# Mutating a minibinder against a Capnocytophaga DUF1493 family protein

The surface this binder covers, on a DUF1493 family protein from Capnocytophaga, consists of a helix and its neighboring loops and turns. It offers hydrophobic side chains, exposed backbone and a border of acidic residues. The starting design, a helical minibinder of 81 residues, meets it with its first and second helices.

Target sequence: MSFVVNTDYNKLYALIFEITNRQVTEADDNFRLEEDLGIYGDEAVDFITRYAEMFQVDVSEFPVYEYFNVEADSVSLFFRKLFGFSKKKKTLTIFDLKKGIINKKINKE

Starting binder sequence: MSDEEDIERYRRIFDFLTEQARRGAEHGNAEAVAYLARLYLAYLERFRRRHGGRNPELLADIERRYREIREAAERLRRRLQ

A model of the two together, with the target as the first chain:
Amino acid sequence: MSFVVNTDYNKLYALIFEITNRQVTEADDNFRLEEDLGIYGDEAVDFITRYAEMFQVDVSEFPVYEYFNVEADSVSLFFRKLFGFSKKKKTLTIFDLKKGIINKKINKE
Amino acid sequence: MSDEEDIERYRRIFDFLTEQARRGAEHGNAEAVAYLARLYLAYLERFRRRHGGRNPELLADIERRYREIREAAERLRRRLQ
Repeated sequence: MSFVVNTDYNKLYALIFEITNRQVTEADDNFRLEEDLGIYGDEAVDFITRYAEMFQVDVSEFPVYEYFNVEADSVSLFFRKLFGFSKKKKTLTIFDLKKGIINKKINKE
Repeated sequence: MSDEEDIERYRRIFDFLTEQARRGAEHGNAEAVAYLARLYLAYLERFRRRHGGRNPELLADIERRYREIREAAERLRRRLQ
């Protein structure tokens, strides 16, 4: 593993900490940005655009609306749990972000 | 962060959301375009408050893009009914 790749991953973990107050490590690479880290809505857009700028990653083909809810409504979430209504979104993990840094593109078809 | 850097960050956000909405509309995805319109509005209100007074031409362009996205969402919604 090159020094540059290690530095980039540490910067990615720092970005996650800045947004979530959660310190993650390589052991957490399977963490999902929304489901595990709580990143959604305008936070997800902020995160993805900052990630793209920071690591020079092409996110133009990444369909953010397929991965992240617009907002969490605690009342709406409560009813979804009670009545079984759920919207299935695709998942984006820290591992996916690390691959994007290497490939300079994220595109999860 | 300087005001110029902050404005450039907003430009990147609006460009990103505009492209996302264009792709959603291209695929006929009314739900996606409606959700993107709501995200766009949130950022538009934030931008207007922070930078709108000193950047009237940029604000007008962003507001025009919002109206187009909102109208696309409504057209797609009507097709599903």

All structures and binding effects described here are computed, and none is measured in the laboratory. Each candidate is made from the parent sequence, meaning the best design so far, and mutations are always in the binder.

Candidate 1. Arg12 to Asn leaves predicted binding essentially unchanged. In the first helix, the arginine forms a salt bridge with target Glu53, which the shorter asparagine only grazes. Binder Arg23 also loses its hydrogen bond to the backbone of target Ser60. Neither interaction seems essential, but with nothing gained, the starting design remains the parent sequence.

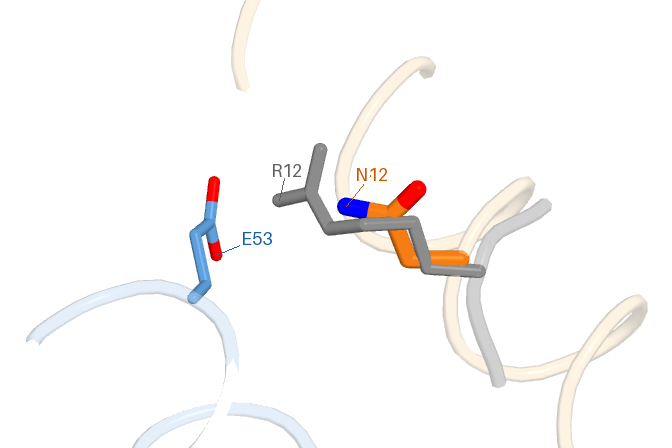
Arg12 to Asn beside target Glu53, with the old side chain in gray, the new one in orange and the target in blue. Each close-up shows one of several predicted models, with close polar atoms joined by dashes; only those that persist from model to model count as bonds in the text.

Candidate 2. Arg12 to Tyr with Gln20 to Val is strongly disfavored by the calculation. Gln20, also in the first helix, hydrogen-bonds to the backbone of target Phe62 and Val64, which a valine side chain cannot do. That loss is a plausible cause, though the tyrosine may contribute, and the model cannot place this candidate reliably.

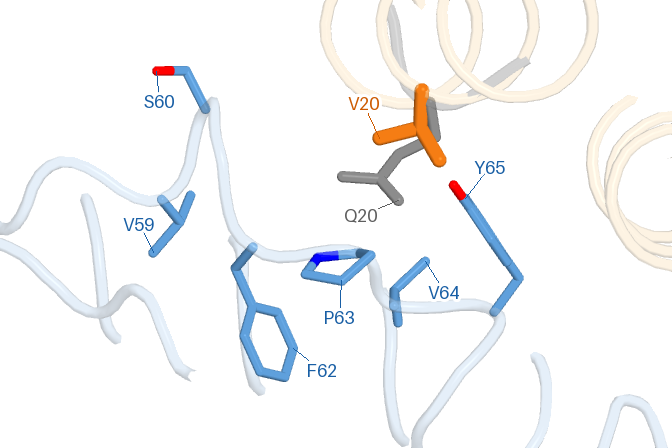
Gln20 to Val, overlaid on the parent's pose, near target Phe62, Pro63 and Val64.

Candidate 3. Gln20 to Met with Arg46 to Tyr greatly reduces predicted binding, leaving no dependable binding geometry. Methionine approximates glutamine's size but lacks its amide, while tyrosine removes the charge that pairs the second helix with target Asp42. Either loss could be responsible.

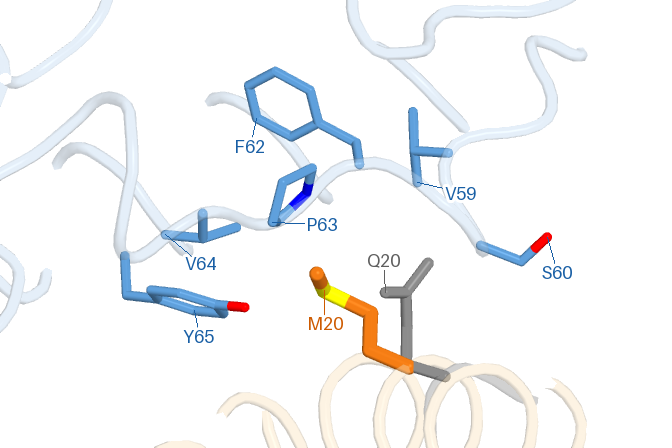
Gln20 to Met near target Phe62, Pro63 and Val64.

Candidate 4. Glu19 to Thr with Arg46 to Asn is predicted to weaken binding. Position 19 only brushes target Ser60 before and after, so the likelier cause is the loss of Arg46's salt bridge to target Asp42. Binder Arg23's hydrogen bond to the target backbone also disappears.

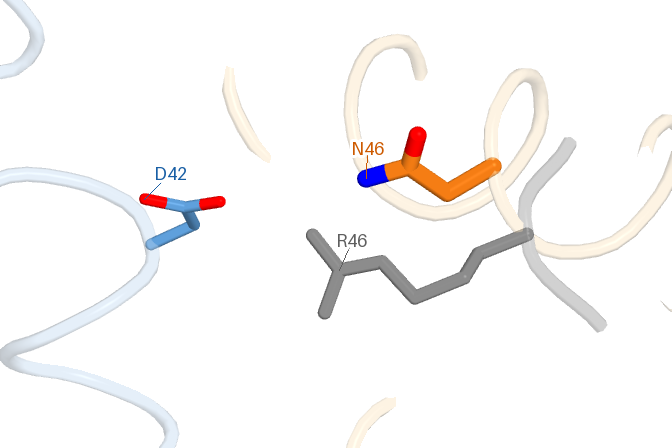
Arg46 to Asn beside target Asp42.

Candidate 5. With Arg12 to Lys and Ile13 to Glu, the design is far less likely to bind, by the model, and its placement is uncertain. Lysine conserves the charge facing target Glu53. Ile13 lies at the margin of target Val45 and Thr49, where glutamate would bring a negative charge close to a hydrophobic, acid-edged surface, making it the stronger suspect.

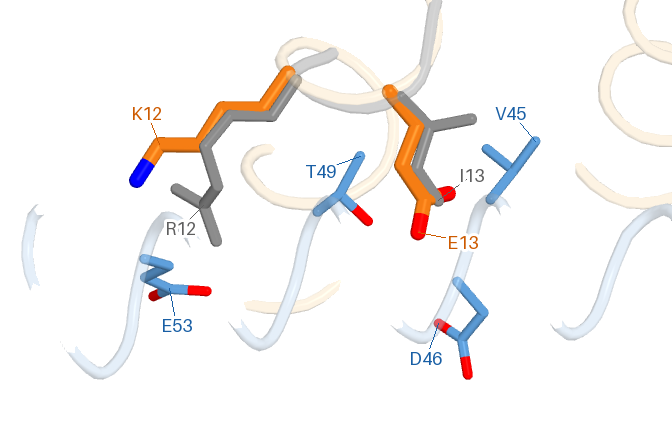
Arg12 to Lys and Ile13 to Glu, overlaid on the parent's pose, with target Val45, Asp46, Thr49 and Glu53.

Candidate 6. Phe16 to Met with Leu36 to Gln is predicted to be very damaging. In the parent, Phe16 nestles against target Val45, Ile48, Thr49, Val59 and Val64, while Leu36 rests on target Tyr65. No reliable complex emerges, but losing the ring and making position 36 polar could both erode hydrophobic packing.

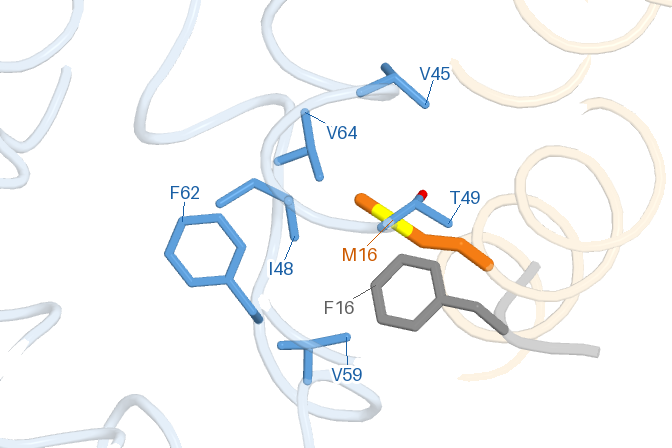
Phe16 to Met among target Val45, Ile48, Thr49, Val59 and Val64.

Candidate 7. Arg23 to Tyr with Asn29 to Met reduces predicted binding. The methionine, in a binder loop, gains packing against target Tyr65. The new tyrosine hardly reaches that residue, however, and gives up arginine's contact with target Glu61 and its hydrogen bond to the Ser60 backbone. The added packing apparently fails to compensate.

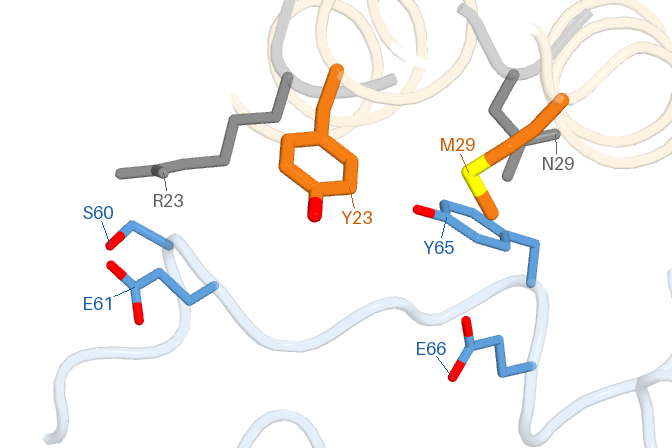
Arg23 to Tyr and Asn29 to Met with target Ser60, Glu61 and Tyr65.

Candidate 8. The calculation is run on Arg12 to Glu with Tyr35 to Phe, and it strongly disfavors the pair. Glutamate would face the like charge of target Glu53, and Tyr35, which lies against target Val70, loses its hydroxyl. Without a trustworthy structure or either mutation alone, these effects cannot be separated.

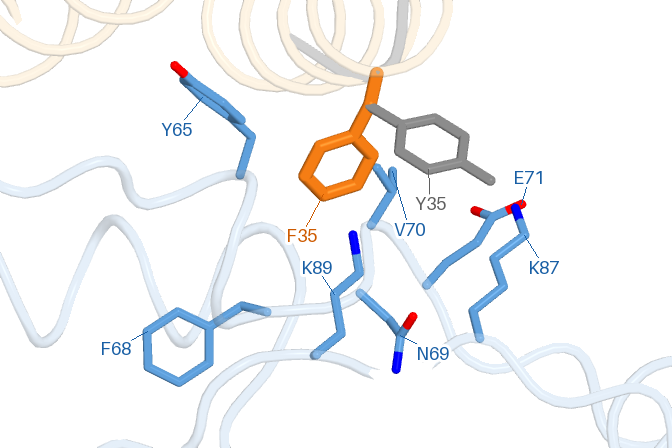
Tyr35 to Phe, overlaid on the parent's pose, near target Tyr65, Phe68 and Val70.

Candidate 9. Gln20 to Ser with Ala32 to Leu sharply reduces predicted binding, and the model settles on no clear arrangement. Serine is probably too short to reproduce glutamine's hydrogen bonds to the target backbone. Leucine may also crowd target Tyr65, where the small Ala32 fits.

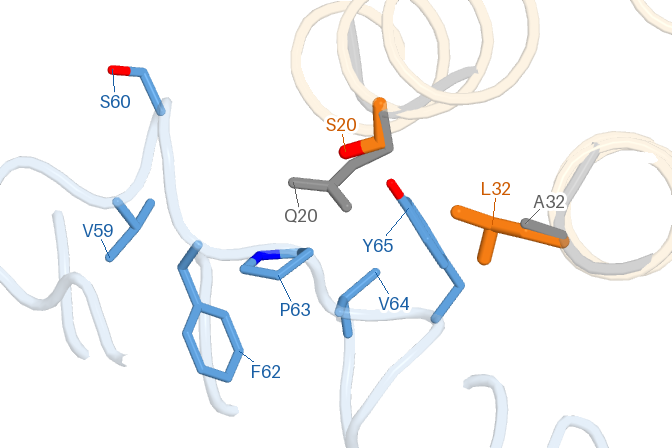
Gln20 to Ser and Ala32 to Leu, overlaid on the parent's pose, with target Phe62, Val64 and Tyr65.

Candidate 10. Phe16 to Val alone is predicted to weaken binding greatly. The binder no longer docks convincingly, presumably because a short, branched side chain cannot span the target's hydrophobic patch from Val45 to Val64.

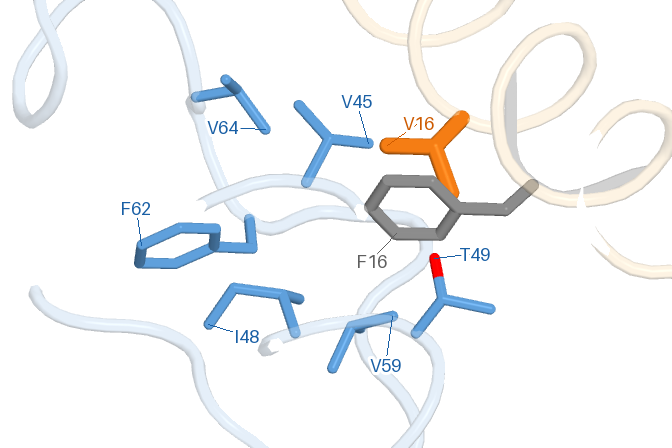
Phe16 to Val among target Val45, Ile48, Val59 and Val64.

Candidate 11. Leu17 to Gln is predicted to be severely damaging. Leu17 sits beside Phe16 and covers target Val45. The new contacts cannot be read with confidence, but burying a polar amide against that nonpolar side chain is likely to be costly.

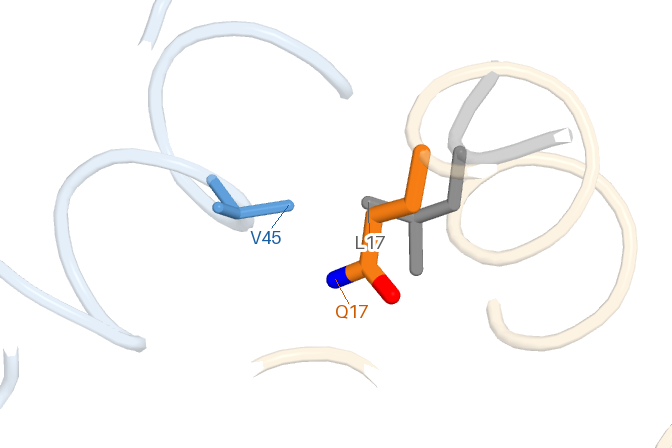
Leu17 to Gln beside target Val45.

Candidate 12. Gln20 to Phe with Leu36 to Val makes the design much less likely to bind, by the model, with no credible docked position. Valine shortens the side chain that meets target Tyr65, and phenylalanine cannot replace glutamine's hydrogen bonds. Gln20 replacements consistently fare badly, although each comes with a second mutation.

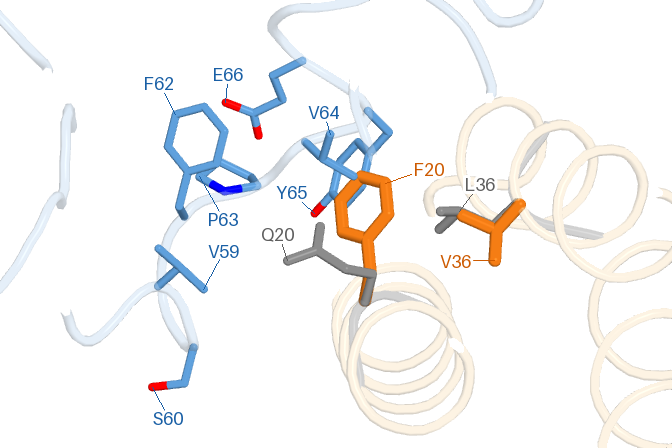
Gln20 to Phe and Leu36 to Val, overlaid on the parent's pose, with target Phe62, Val64 and Tyr65.

Candidate 13. Phe16 to Leu greatly reduces predicted binding and leaves the complex ill-defined. Together with the valine result, this suggests that hydrophobicity alone is insufficient here, and that the target patch suits a large, flat ring.

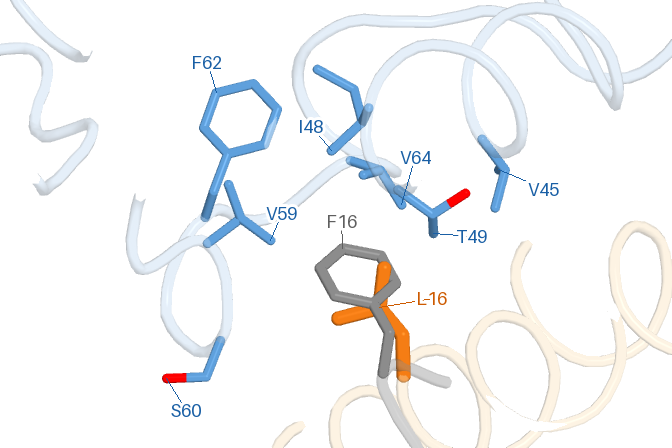
Phe16 to Leu among target Val45, Ile48, Val59 and Val64.

Candidate 14. Arg46 to Phe is heavily disfavored by the calculation, which finds no secure fit. Phenylalanine cannot form the salt bridge with target Asp42. Candidate 4 loses the same bridge at a smaller cost, so a bulky nonpolar ring may carry an extra penalty here.

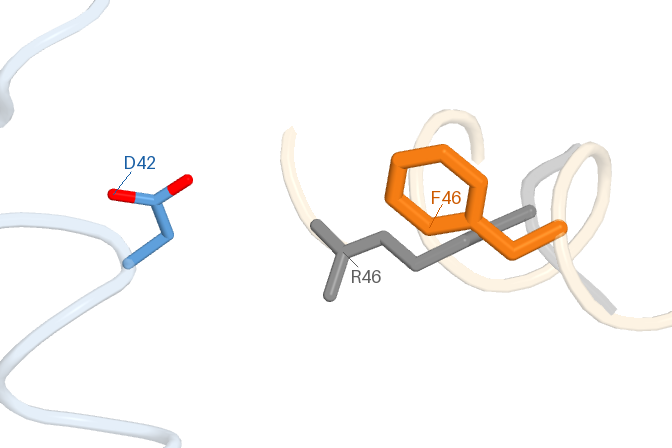
Arg46 to Phe beside target Asp42.

Candidate 15. Tyr43 to His greatly improves predicted binding. This second-helix position keeps its packing against target Asp42 and its hydrogen bond to that residue's backbone, but no longer rests on target Val45. Elsewhere, binder Ile13 meets target Asp46, binder Glu31 gains a hydrogen bond and packing with target Tyr65, and binder Arg12 loses its salt bridge. The smaller ring may let the helices settle more favorably. This candidate becomes the parent sequence.

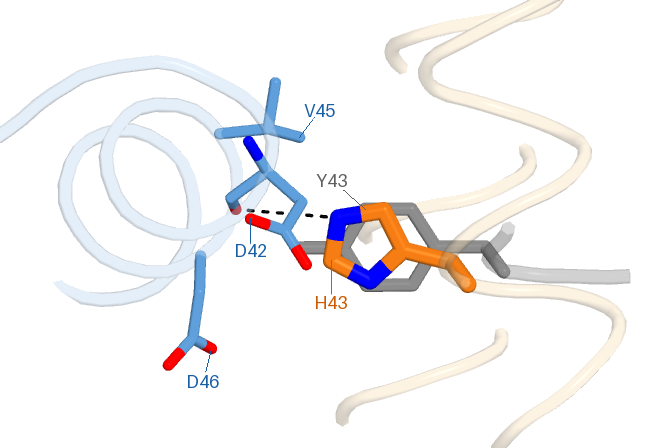
Tyr43 to His with target Asp42, Val45 and Asp46.

Candidate 16. Arg9 to His with Arg38 to Val is predicted to strengthen binding. In the first helix, His9 trades a salt bridge with target Asp46 for a hydrogen bond and stays against target Arg50. In the second, Arg38 meets only target Val70, whereas Val38 also contacts Ser76, Phe79 and Phe85. Binder Ala30 gains target Phe83, and binder Glu31 gains target Gly84 and Phe85, though binder Ile13 and Leu39 lose contact with target Asp46 and Asp42, respectively. Removing a long, charged side chain plausibly lets the target's phenylalanine-rich segment close in, but neither mutation is tested alone. Both join His43 in the parent sequence.

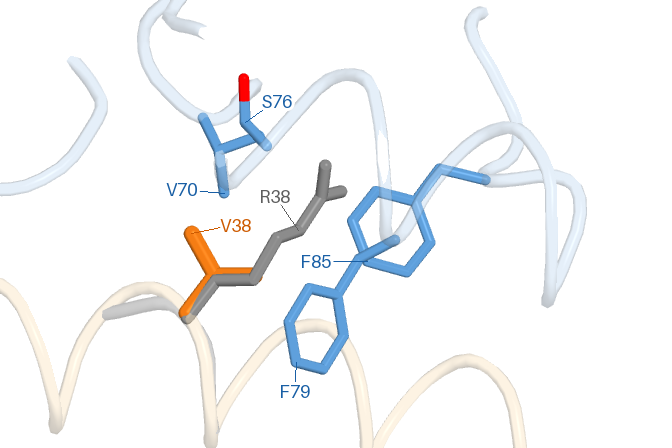
Arg38 to Val, with the old binder overlaid on the new pose, among target Val70, Ser76, Phe79 and Phe85.

Candidate 17. Arg77 to Tyr is predicted to be highly damaging. From the third helix, arginine lies against target Phe83, while tyrosine meets target Leu82 instead. Binder Ala30 loses Phe83 too, and binder Glu31 loses its hydrogen bond to target Tyr65 and its contact with Gly84. The mutation appears to unseat the phenylalanine-rich segment.

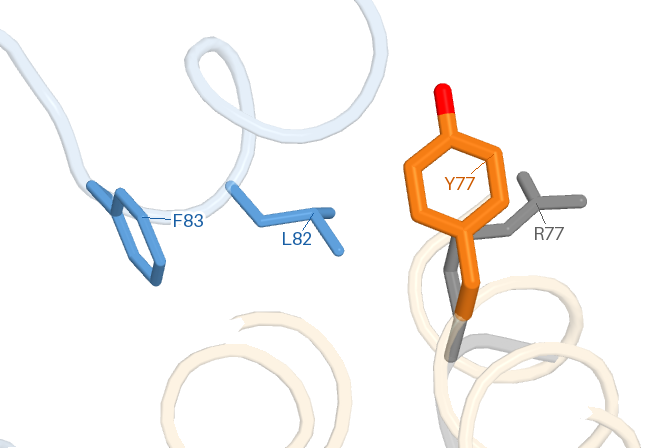
Arg77 to Tyr with target Leu82 and Phe83.

Candidate 18. Arg77 to Leu reduces predicted binding. Leucine finds target Phe79 and Leu82 but abandons Phe83. Binder Gln20, Ala30 and Glu31 also lose packing against target Val64, Phe83 and Gly84, respectively. As with tyrosine, new hydrophobic contact seems not to repay the disturbance around it.

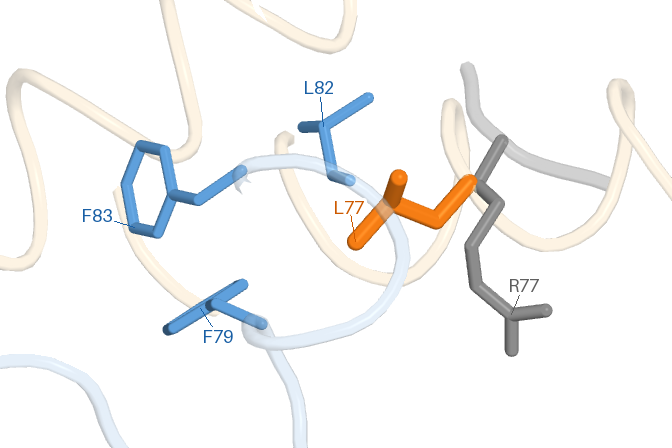
Arg77 to Leu with target Phe79, Leu82 and Phe83.

Candidate 19. Glu8 to Arg with Glu19 to Arg is predicted to be tolerated, with no clear gain. Neither first-helix position holds a consistent target contact before or after, which probably explains why reversing their charges matters so little. The parent sequence is retained.

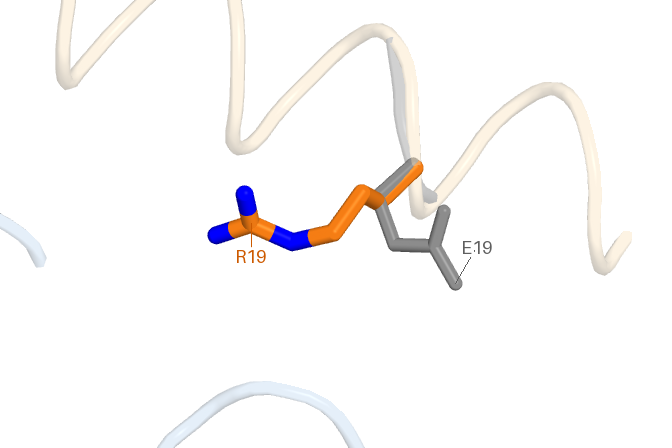
Glu19 to Arg, with no target residue close enough to be drawn.

The best design overall is candidate 16, which carries Arg9 to His, Arg38 to Val and Tyr43 to His. Its predicted binding is greatly improved over the start, and its interface is modelled with confidence.

Final binder sequence: MSDEEDIEHYRRIFDFLTEQARRGAEHGNAEAVAYLAVLYLAHLERFRRRHGGRNPELLADIERRYREIREAAERLRRRLQ

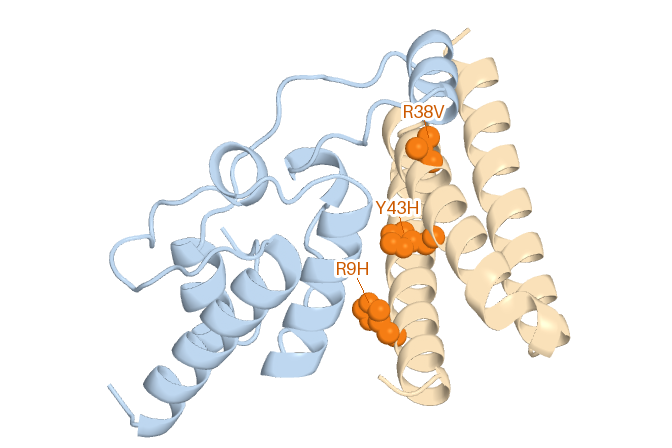
The final complex, with the target in pale blue, the binder in pale orange and the side chains that differ from the start as orange spheres.

Against this target, the predictions favor a hydrophobic center, with an aromatic ring at binder position 16 and a nonpolar neighbor at 17 covering the patch around target Val45. Around that center they favor precise polar partners: Arg46 and the compact His43 for target Asp42 and, on the evidence of paired mutations, Gln20 for the backbone of target Phe62 and Val64. Binder Glu31, Ala32 and Tyr35 gather around target Tyr65 in the final model, though their separate contributions are untested. The target's phenylalanine-rich segment appears to suit small nonpolar side chains, such as binder Ala30, Ala34 and Val38, with Arg77 resting against target Phe83.

The predictions disfavor shrinking Phe16, making Leu17 polar, removing the charge at position 46, or replacing Arg77 with tyrosine or leucine. Charge appears useful only where it is well placed: the salt bridge to target Asp42 seems worth keeping, the one to target Glu53 is dispensable, and extra arginines away from the interface bring no predicted benefit.